The target is a NIF system FeS cluster assembly NifU N-terminal domain-containing protein from the Patescibacteria group.

Target sequence: MRGFYGEVILDHYRFPRNRGKIARADFHAEEENDFCGDMVEVSGIVKKGKIKEIKFRGKGCVISQAAASLLTCYAAKKSAAQIKKMGAEDMQKLLGINLSLTRLKCAELSLVTLKKALALKK

Starting nanobody, numbered sequentially along its chain: QVQLQESGGGLVQPGGSLRLSCTASESLSNFYYMGWYRQISGKERELVARIYLVFDLTDYSDSVKGRFTITRDNTKNTVYLQMNSLKRGDTAVYYCNAILSKGDQSESIWGQGTQVTVSS

In silico complex, binder last:
């Protein structure tokens, strides 16, 4: 595994930021990648239209879990509109690698989950 | 060939400050990440601070949070590490690092290192 992925990806996989779950969250969702069984759950608090706190839990491949960690770092202090503008290219840029179409689903899982959570926010 | 040139290391008393600079041989827009690692004598190289150049996202080790600040100047192709409230435990060789994407891998480019010594 060392040398296959860069230091950033391995760092976020081994030592995820913002791992956990927020009780009484303003937004919450989870998704599973039916193709490979990767799972990401996202929960958070919104204040004045911006994400004040965000956490994730999950399981799966190095790419999906590192992406979730990186995304939650980025998403702090962002608005739902800023998150809604993100796509697969932004996830590749966070990870610092270019991915095949198949591997892109792993990278996007956390983003899809966060977008779902923000769209369901009450 | 991309090269990183470091400067700003030196000898400083506890409580003092230093500013490290790392200048890339090309535009910062060609990198996804730049940052600083350090190697304390007898230990493995560890992350100090990283800036995600696409998103202005920063990442710090817990040992330097609140004391160190990473910034960038795109017009000079330079990333800075402002080190305040320095402690003896900050003594190390500090390395600049930049990361390029190569397919499913990231490729690291390293500077030569600059010594920071905190001593009274």
């Amino acid at each position: 595994m060392r040398g296959f992925y860069g230091e950033v990806i391995l760092d976020h996989y081994r030592f995820p930021r913002n791992r956990g779950k927020i009780a009484r969250a303003d937004f919450h969702a989870e998704e599973e990648n039916d193709f490979c069984g990767d799972m990401v759950e996202v929960s958070g608090i919104v204040k004045k239209g911006k994400i004040k706190e965000i956490k994730f839990r999950g399981k799966g491949c190095v790419i999906s879990q590192a992406a979730a960690s990186l995304l939650t770092c980025y998403a702090a202090k962002k608005s739902a509109a800023q998150i809604k503008k993100m796509g697969a290219e932004d996830m590749q840029k966070l990870l610092g690698i270019n991915l095949s179409l198949t591997r892109l689903k792993c990278a996007e899982l956390s983003l899809v989950t966060l977008k779902k959570a923000l769209a369901l926010k009450k | 060939q991309v090269q990183l040139q470091e400067s700003g290391g030196g000898l400083v008393q506890p409580g003092g400050s230093l500013r490290l600079s790392c200048t890339a041989s090309e535009s910062l827009s060609n990198f996804y990440y730049m940052g600083w690692y350090r190697q304390i004598s007898g230990k493995e190289r560890e992350l100090v601070a990283r800036i995600y150049l696409v998103f202005d996202l920063t990442d710090y080790s817990d040992s330097v949070k609140g004391r160190f600040t990473i910034t960038r100047d795109n017009t000079k192709n330079t990333v800075y590490l402002q080190m305040n409230s320095l402690k003896r435990g900050d003594t190390a060789v500090y390395y600049c690092n930049a990361i390029l994407s190569k397919g499913d891998q990231s490729e690291s480019i390293w500077g030569q290192g600059t010594q920071v010594t905190v001593s009274s």

All structures here were computed, and every statement about binding rests on an assessment of those modelled interfaces rather than on a measurement.

## Variant 1: positions 32 and 55

Replacing tyrosine 32 with leucine in CDR1 and phenylalanine 55 with valine in CDR2 gave a poorer predicted binder than the starting design, which remained the reference. Tyr32 had rested against the target's Lys93 and Gly96, whereas leucine reached only Gly96. Phe55 had covered the target's Tyr74, Asp90, Lys93 and Leu94, and valine kept just Tyr74 and Leu94. The smaller side chains probably covered this surface less well, though the loss could not be assigned to either alone.

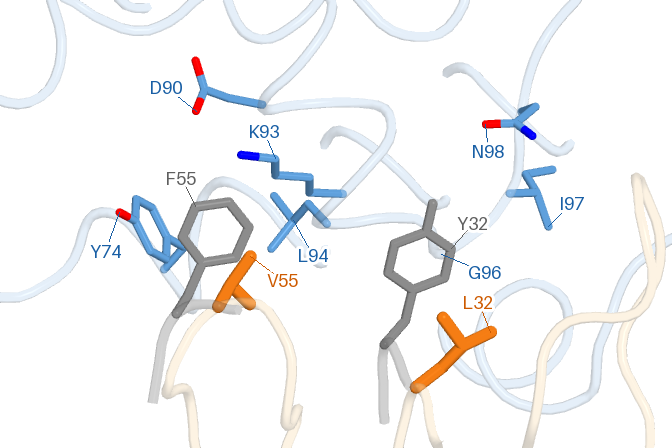
Tyrosine 32 to leucine and phenylalanine 55 to valine, with old side chains in gray, new ones in orange and target residues, including Tyr74, Lys93 and Gly96, in blue. Dashes in these pictures mark polar contacts in a single prediction; only those that persist from model to model count as bonds in the text.

## Variant 2: positions 33 and 99

Predicted affinity was essentially unchanged by tyrosine 33 to phenylalanine in CDR1 together with isoleucine 99 to arginine in CDR3. Tyr33 had hydrogen-bonded to the target backbone at Leu94, Leu95 and Gly96; phenylalanine, lacking the hydroxyl, retained only packing against the target's Val8. Meanwhile Arg99 bonded to the backbone of Gly96, where isoleucine had merely grazed Val8. A loss and a gain may have cancelled, and the reference stayed.

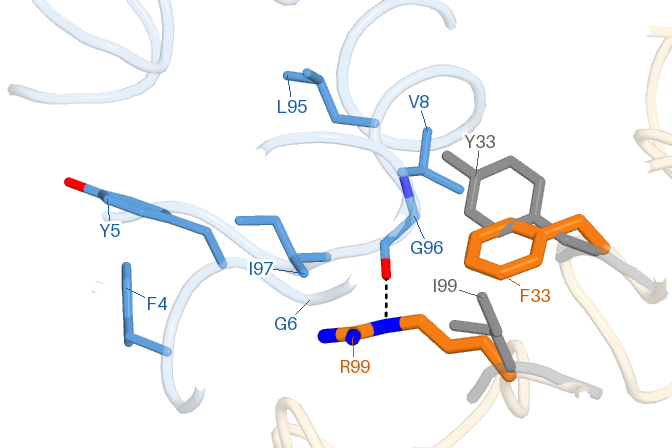
Tyrosine 33 to phenylalanine and isoleucine 99 to arginine, with the target's Val8, Leu95 and Gly96.

## Variant 3: positions 59 and 108

With aspartate 59 to tyrosine in CDR2 and serine 108 to alanine in CDR3, predicted affinity decreased sharply. No reliable binding arrangement emerged, so the new contacts could not be read. In the reference, Asp59 formed a salt bridge with the target's Arg17, while Ser108 only brushed its Glu7. Losing the charge pair was a plausible cause, but the two replacements were not separated.

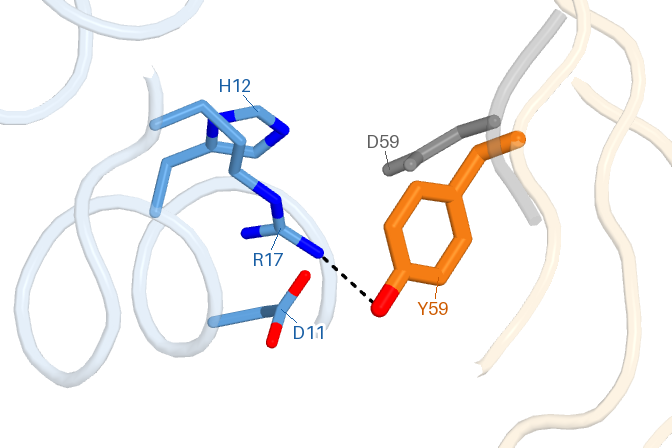
Aspartate 59 to tyrosine, near the target's Asp11, His12 and Arg17.

## Variant 4: position 106

Changing serine 106 to asparagine in CDR3 left predicted affinity about level, and the change was not kept. Serine had lain loosely beside the target's Gly6 and Leu95 to Ile97. Asparagine settled against Gly6, while the binder's Trp110 lost its packing on the target's Glu7. Either small polar residue seemed acceptable here.

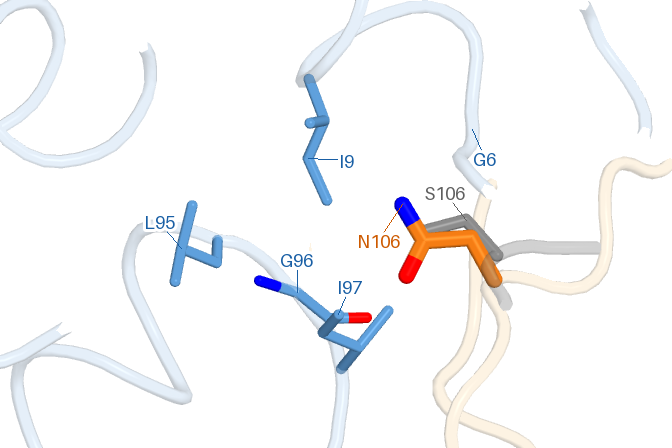
Serine 106 to asparagine, beside the target's Gly6, Leu95, Gly96 and Ile97.

## Variant 5: position 99

On its own, isoleucine 99 to arginine produced a much better predicted binder, which became the reference. Where isoleucine had scarcely met the target, arginine hydrogen-bonded to the backbone of its Phe4 and Gly96. A long side chain ending in several hydrogen-bond donors is well suited to exposed loop carbonyls, and this one probably tied two target loops to CDR3.

The binder's CDR1 contacts also changed: Tyr32 gained a hydrogen bond to the target's Asn98, and Tyr33 exchanged its bonds to Leu94 and Leu95 for bonds to Glu7. Variant 2 had differed from this design only by phenylalanine at 33, so the tyrosine hydroxyl appeared necessary for the full benefit.

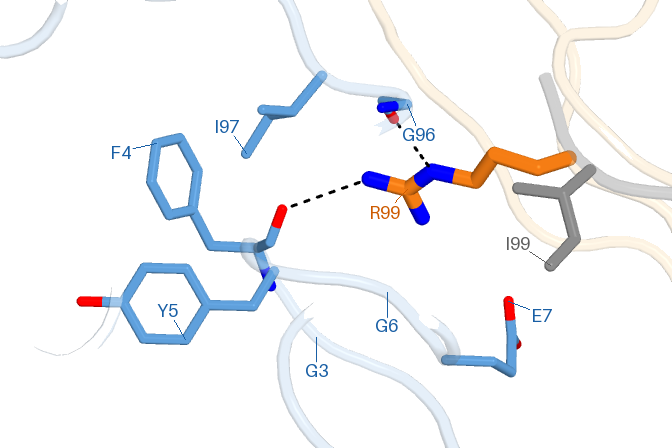
Isoleucine 99 to arginine, with the target's Phe4, Glu7 and Gly96.

## Variant 6: position 50

Arginine 50 to glycine in CDR2 caused a large decrease in predicted affinity. Arg50 had lain against the target's Val8 and formed a salt bridge with its Asp11, despite the nearby positive charge of Arg17. Glycine made no lasting contact. The nanobody shifted on the target, and its Tyr32 and Tyr33 lost their bonds to Asn98 and Glu7, suggesting that Arg50 helped hold the whole arrangement in place.

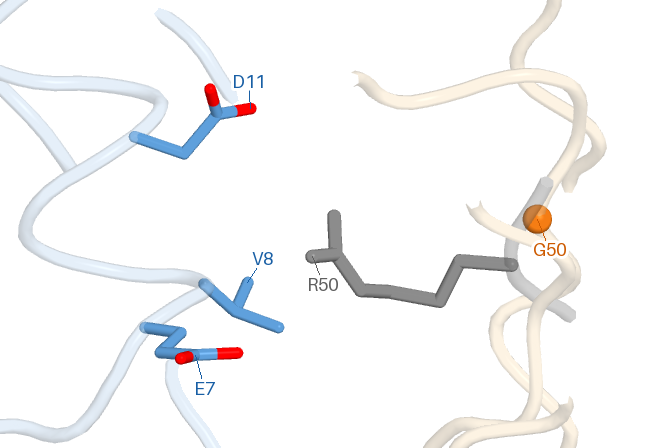
Arginine 50 to glycine, facing the target's Glu7, Val8 and Asp11.

## Variant 7: position 99

The variant carrying arginine 99 to leucine was a far poorer predicted binder. Leucine touched the target's Gly96, but its hydrocarbon side chain could not reproduce the hydrogen bonds to the Phe4 and Gly96 backbone. The binder's Tyr32 and Tyr33 also lost their bonds to the Asn98 and Glu7 side chains. As with the original isoleucine, nonpolar bulk seemed a weak substitute for hydrogen-bond donors.

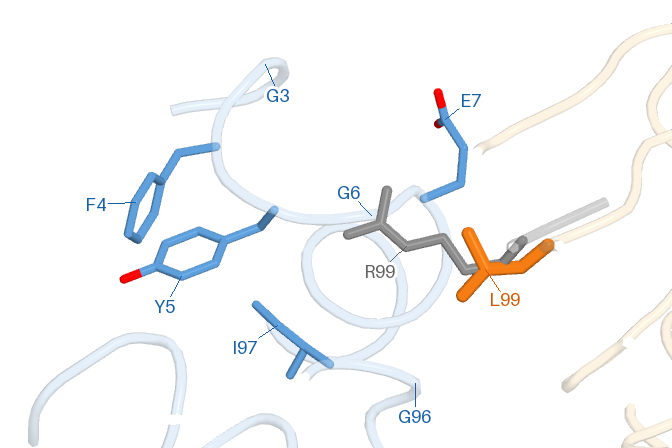
Arginine 99 to leucine, with the target's Phe4 and Gly96.

## Variant 8: position 50

Predicted affinity decreased with arginine 50 to lysine, although the positive charge was conserved. Lysine still packed against the target's Val8 but made no salt bridge with Asp11. The reach and broad, flat tip of arginine probably mattered, beyond charge alone.

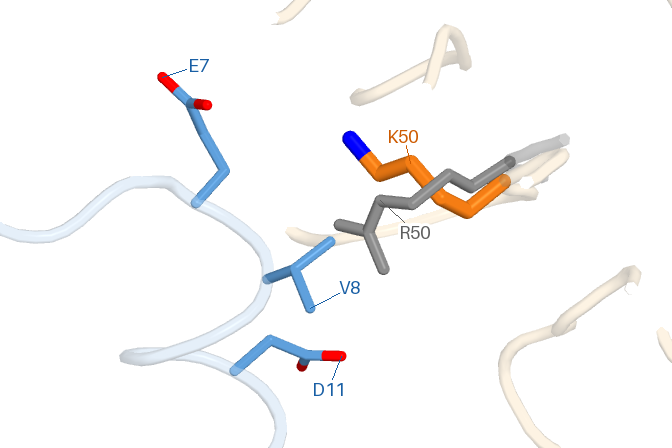
Arginine 50 to lysine, near the target's Val8 and Asp11.

## Variant 9: position 52

Tyrosine 52 to valine in CDR2 made no appreciable difference to predicted affinity, and the reference was retained. The ring had packed against the target's Val8 and Leu70, whereas valine only skimmed Lys93 and Leu94. The binder's Tyr32 and Tyr33 gained packing on the target's Ile97 and Gly96, respectively, which may have compensated. A ring at 52 appeared dispensable.

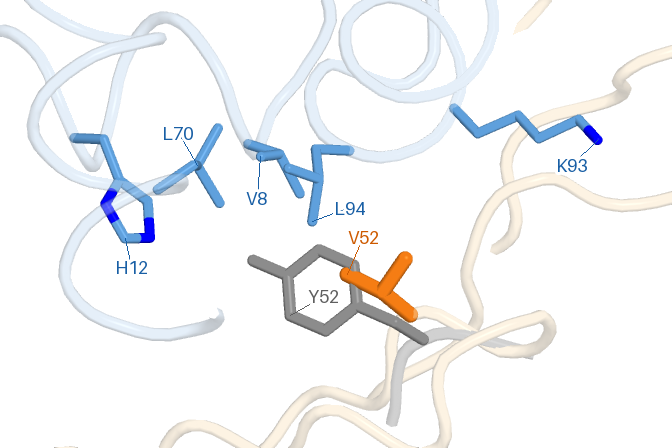
Tyrosine 52 to valine, among the target's Val8, Leu70, Lys93 and Leu94.

## Variant 10: position 103

After glycine 103 to leucine in CDR3, predicted affinity decreased steeply. Glycine had made only light contact with the target's Asn98; leucine pressed against both Gly96 and Asn98, and the nanobody moved. The binder's Tyr32 left the target's Lys93 and Asn98 for Val8 and Leu94. The added contact apparently came at the cost of a better overall fit.

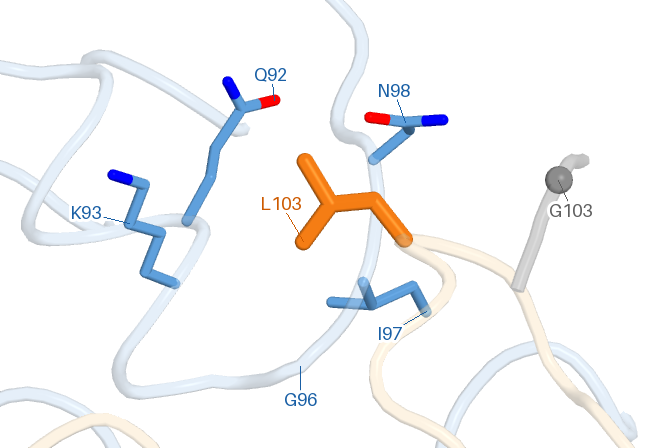
Glycine 103 to leucine near the target's Gly96 and Asn98, with the old binder overlaid on the new pose.

## Variant 11: position 32

Replacing tyrosine 32 with arginine made a much poorer predicted binder, for which no dependable complex was obtained. Tyr32 had packed on the target's Lys93 and Gly96 and hydrogen-bonded to its Asn98. Arginine removed the ring and would have brought a positive charge near Lys93, either of which might explain the result.

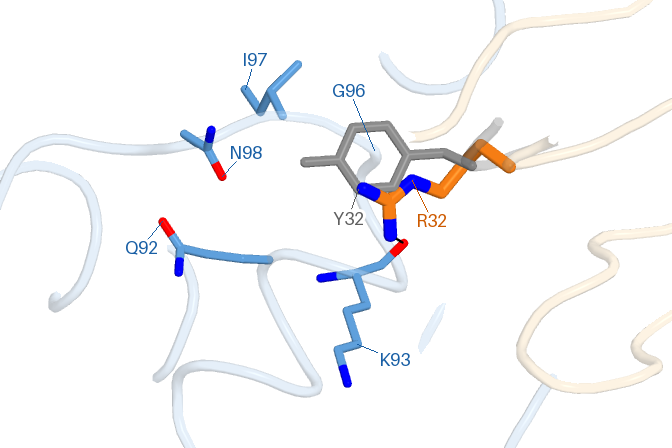
Tyrosine 32 to arginine, beside the target's Lys93, Gly96 and Asn98.

## Variant 12: positions 55 and 105

A large decrease in predicted affinity followed phenylalanine 55 to asparagine combined with glutamine 105 to glutamate in CDR3. Asn55 kept contact with the target's Tyr74 but gave up Asp90, Lys93 and Leu94. Gln105 had only brushed the target's Asn98, and glutamate found no consistent partner. The result echoed variant 1 in suggesting that this patch favored a broad hydrophobic ring, although the added negative charge may also have contributed.

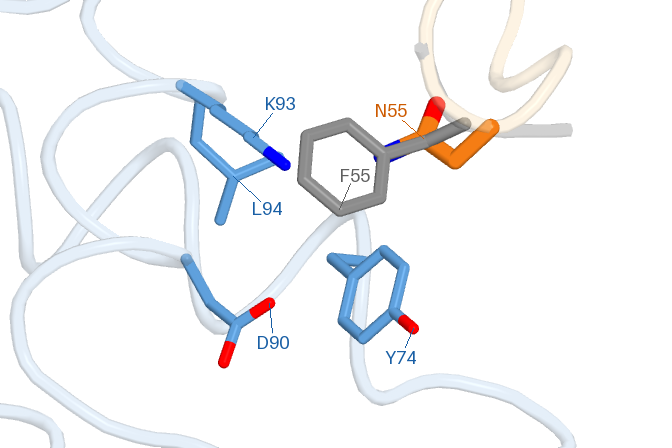
Phenylalanine 55 to asparagine, against the target's Tyr74, Asp90, Lys93 and Leu94.

## Variant 13: position 50

Arginine 50 to leucine yielded a poorer predicted binder. Like lysine, leucine preserved packing on the target's Val8 without the salt bridge to Asp11; the binder's Tyr33 also lost its bond to the Glu7 side chain. Both replacements cost less than glycine, which suggested that covering Val8 and pairing with Asp11 each contributed.

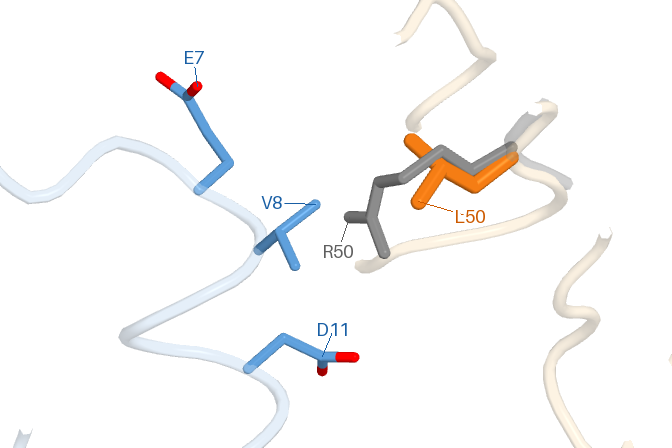
Arginine 50 to leucine, with the target's Glu7, Val8 and Asp11.

## Variant 14: position 103

Predicted affinity decreased greatly when glycine 103 was changed to phenylalanine. The ring lay against the target's Asn98, but the binder's Tyr32 again lost Lys93 and Asn98, this time bonding to the backbone of Leu94 and Leu95. Leucine and phenylalanine thus caused similar disruption, perhaps because the loop needed glycine's small size or its backbone flexibility.

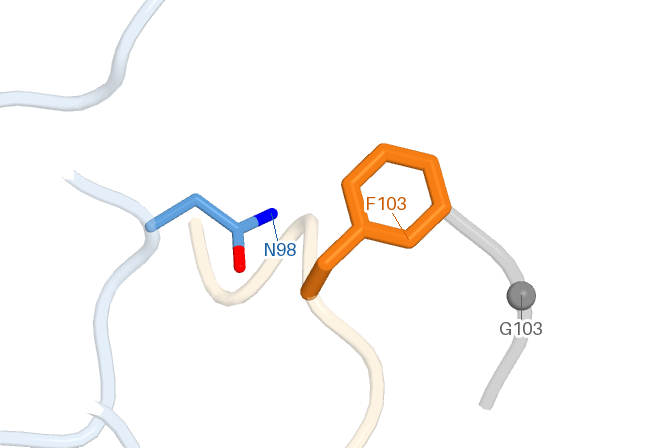
Glycine 103 to phenylalanine beside the target's Asn98, with the old binder overlaid on the new pose.

## Variant 15: positions 33 and 97

Combining tyrosine 33 to glycine with asparagine 97 to leucine in CDR3 gave a far poorer predicted binder, whose placement on the target was uncertain. In the reference, both binder residues packed against and hydrogen-bonded to the target's Glu7, and Tyr33 also engaged Val8. Neither new side chain could donate a hydrogen bond, so Glu7 probably lost its polar partners, though each replacement's share was unknown.

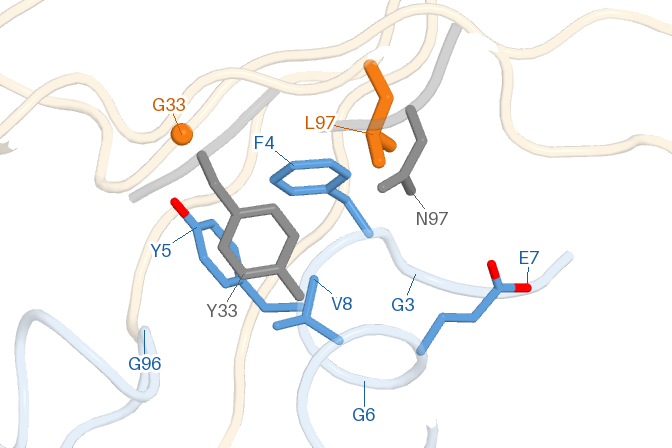
Tyrosine 33 to glycine and asparagine 97 to leucine, near the target's Glu7 and Val8.

## Variant 16: positions 57 and 99

Leucine 57 to isoleucine in CDR2, paired with arginine 99 to glutamine, brought a large decrease in predicted affinity. Ile57 packed on the target's Cys73 and Tyr74 just as leucine had. Gln99, shorter than arginine and uncharged, hardly reached the target's Gly96 and made neither backbone bond, while the binder's Tyr33 lost its hold on Glu7. The contacts pointed toward position 99, without excluding an effect from 57.

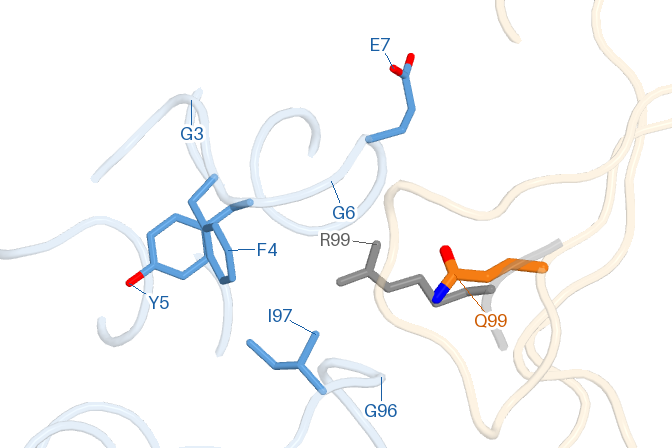
Arginine 99 to glutamine, with the target's Phe4, Glu7 and Gly96.

## Variant 17: positions 52 and 59

Predicted affinity increased with tyrosine 52 to phenylalanine and aspartate 59 to glutamate, and this variant became the reference. Phe52 kept the packing on the target's Val8 and Leu70. Glu59, like aspartate, formed a salt bridge with the target's Arg17 and a hydrogen bond with His12, while remaining near the like charge of Asp11. The binder's Tyr32 and Tyr33 gained packing on Ile97 and Gly96, but that had also happened in variant 9 without benefit. The contacts therefore did not explain the improvement, and neither replacement could be credited alone.

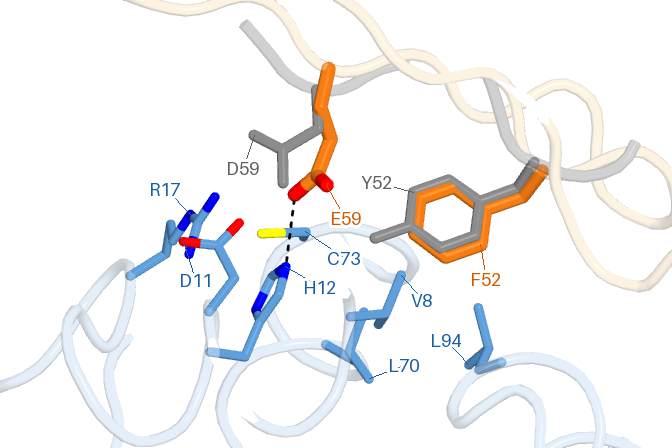
Tyrosine 52 to phenylalanine and aspartate 59 to glutamate, with the target's Val8, Asp11, His12, Arg17 and Leu70.

## What the predictions favored

The best design carried isoleucine 99 to arginine, tyrosine 52 to phenylalanine and aspartate 59 to glutamate. It was a much better predicted binder than the starting nanobody, with a confidently modelled interface.

Final sequence: QVQLQESGGGLVQPGGSLRLSCTASESLSNFYYMGWYRQISGKERELVARIFLVFDLTEYSDSVKGRFTITRDNTKNTVYLQMNSLKRGDTAVYYCNARLSKGDQSESIWGQGTQVTVSS

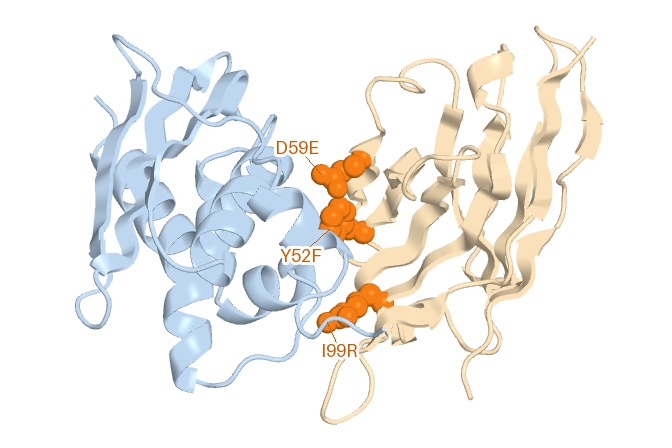
The final complex, with the target in pale blue, the binder in pale orange and the side chains that differ from the start as orange spheres.

The predictions favored arginine at binder position 99, reaching the target backbone at Gly3, Phe4 and Gly96, and arginine at 50, covering the target's Val8 and pairing with Asp11. They also favored tyrosine at 33 to hydrogen-bond with the target's Glu7, and tyrosine at 32 against its Lys93, Gly96 and Asn98. On less direct evidence from paired replacements, they supported phenylalanine at 55 over the target's Tyr74 and Leu94, an acidic residue at 59 facing Arg17, and a polar partner for Glu7 at 97. Binder positions 52 and 106 were more tolerant.

The changes to avoid were bulky residues in place of the binder's Gly103, arginine at 32, removal of the Tyr33 hydroxyl, and shorter or nonpolar substitutes for Arg50 and Arg99. Extra local packing was no gain in these models when it disturbed the surrounding hydrogen bonds.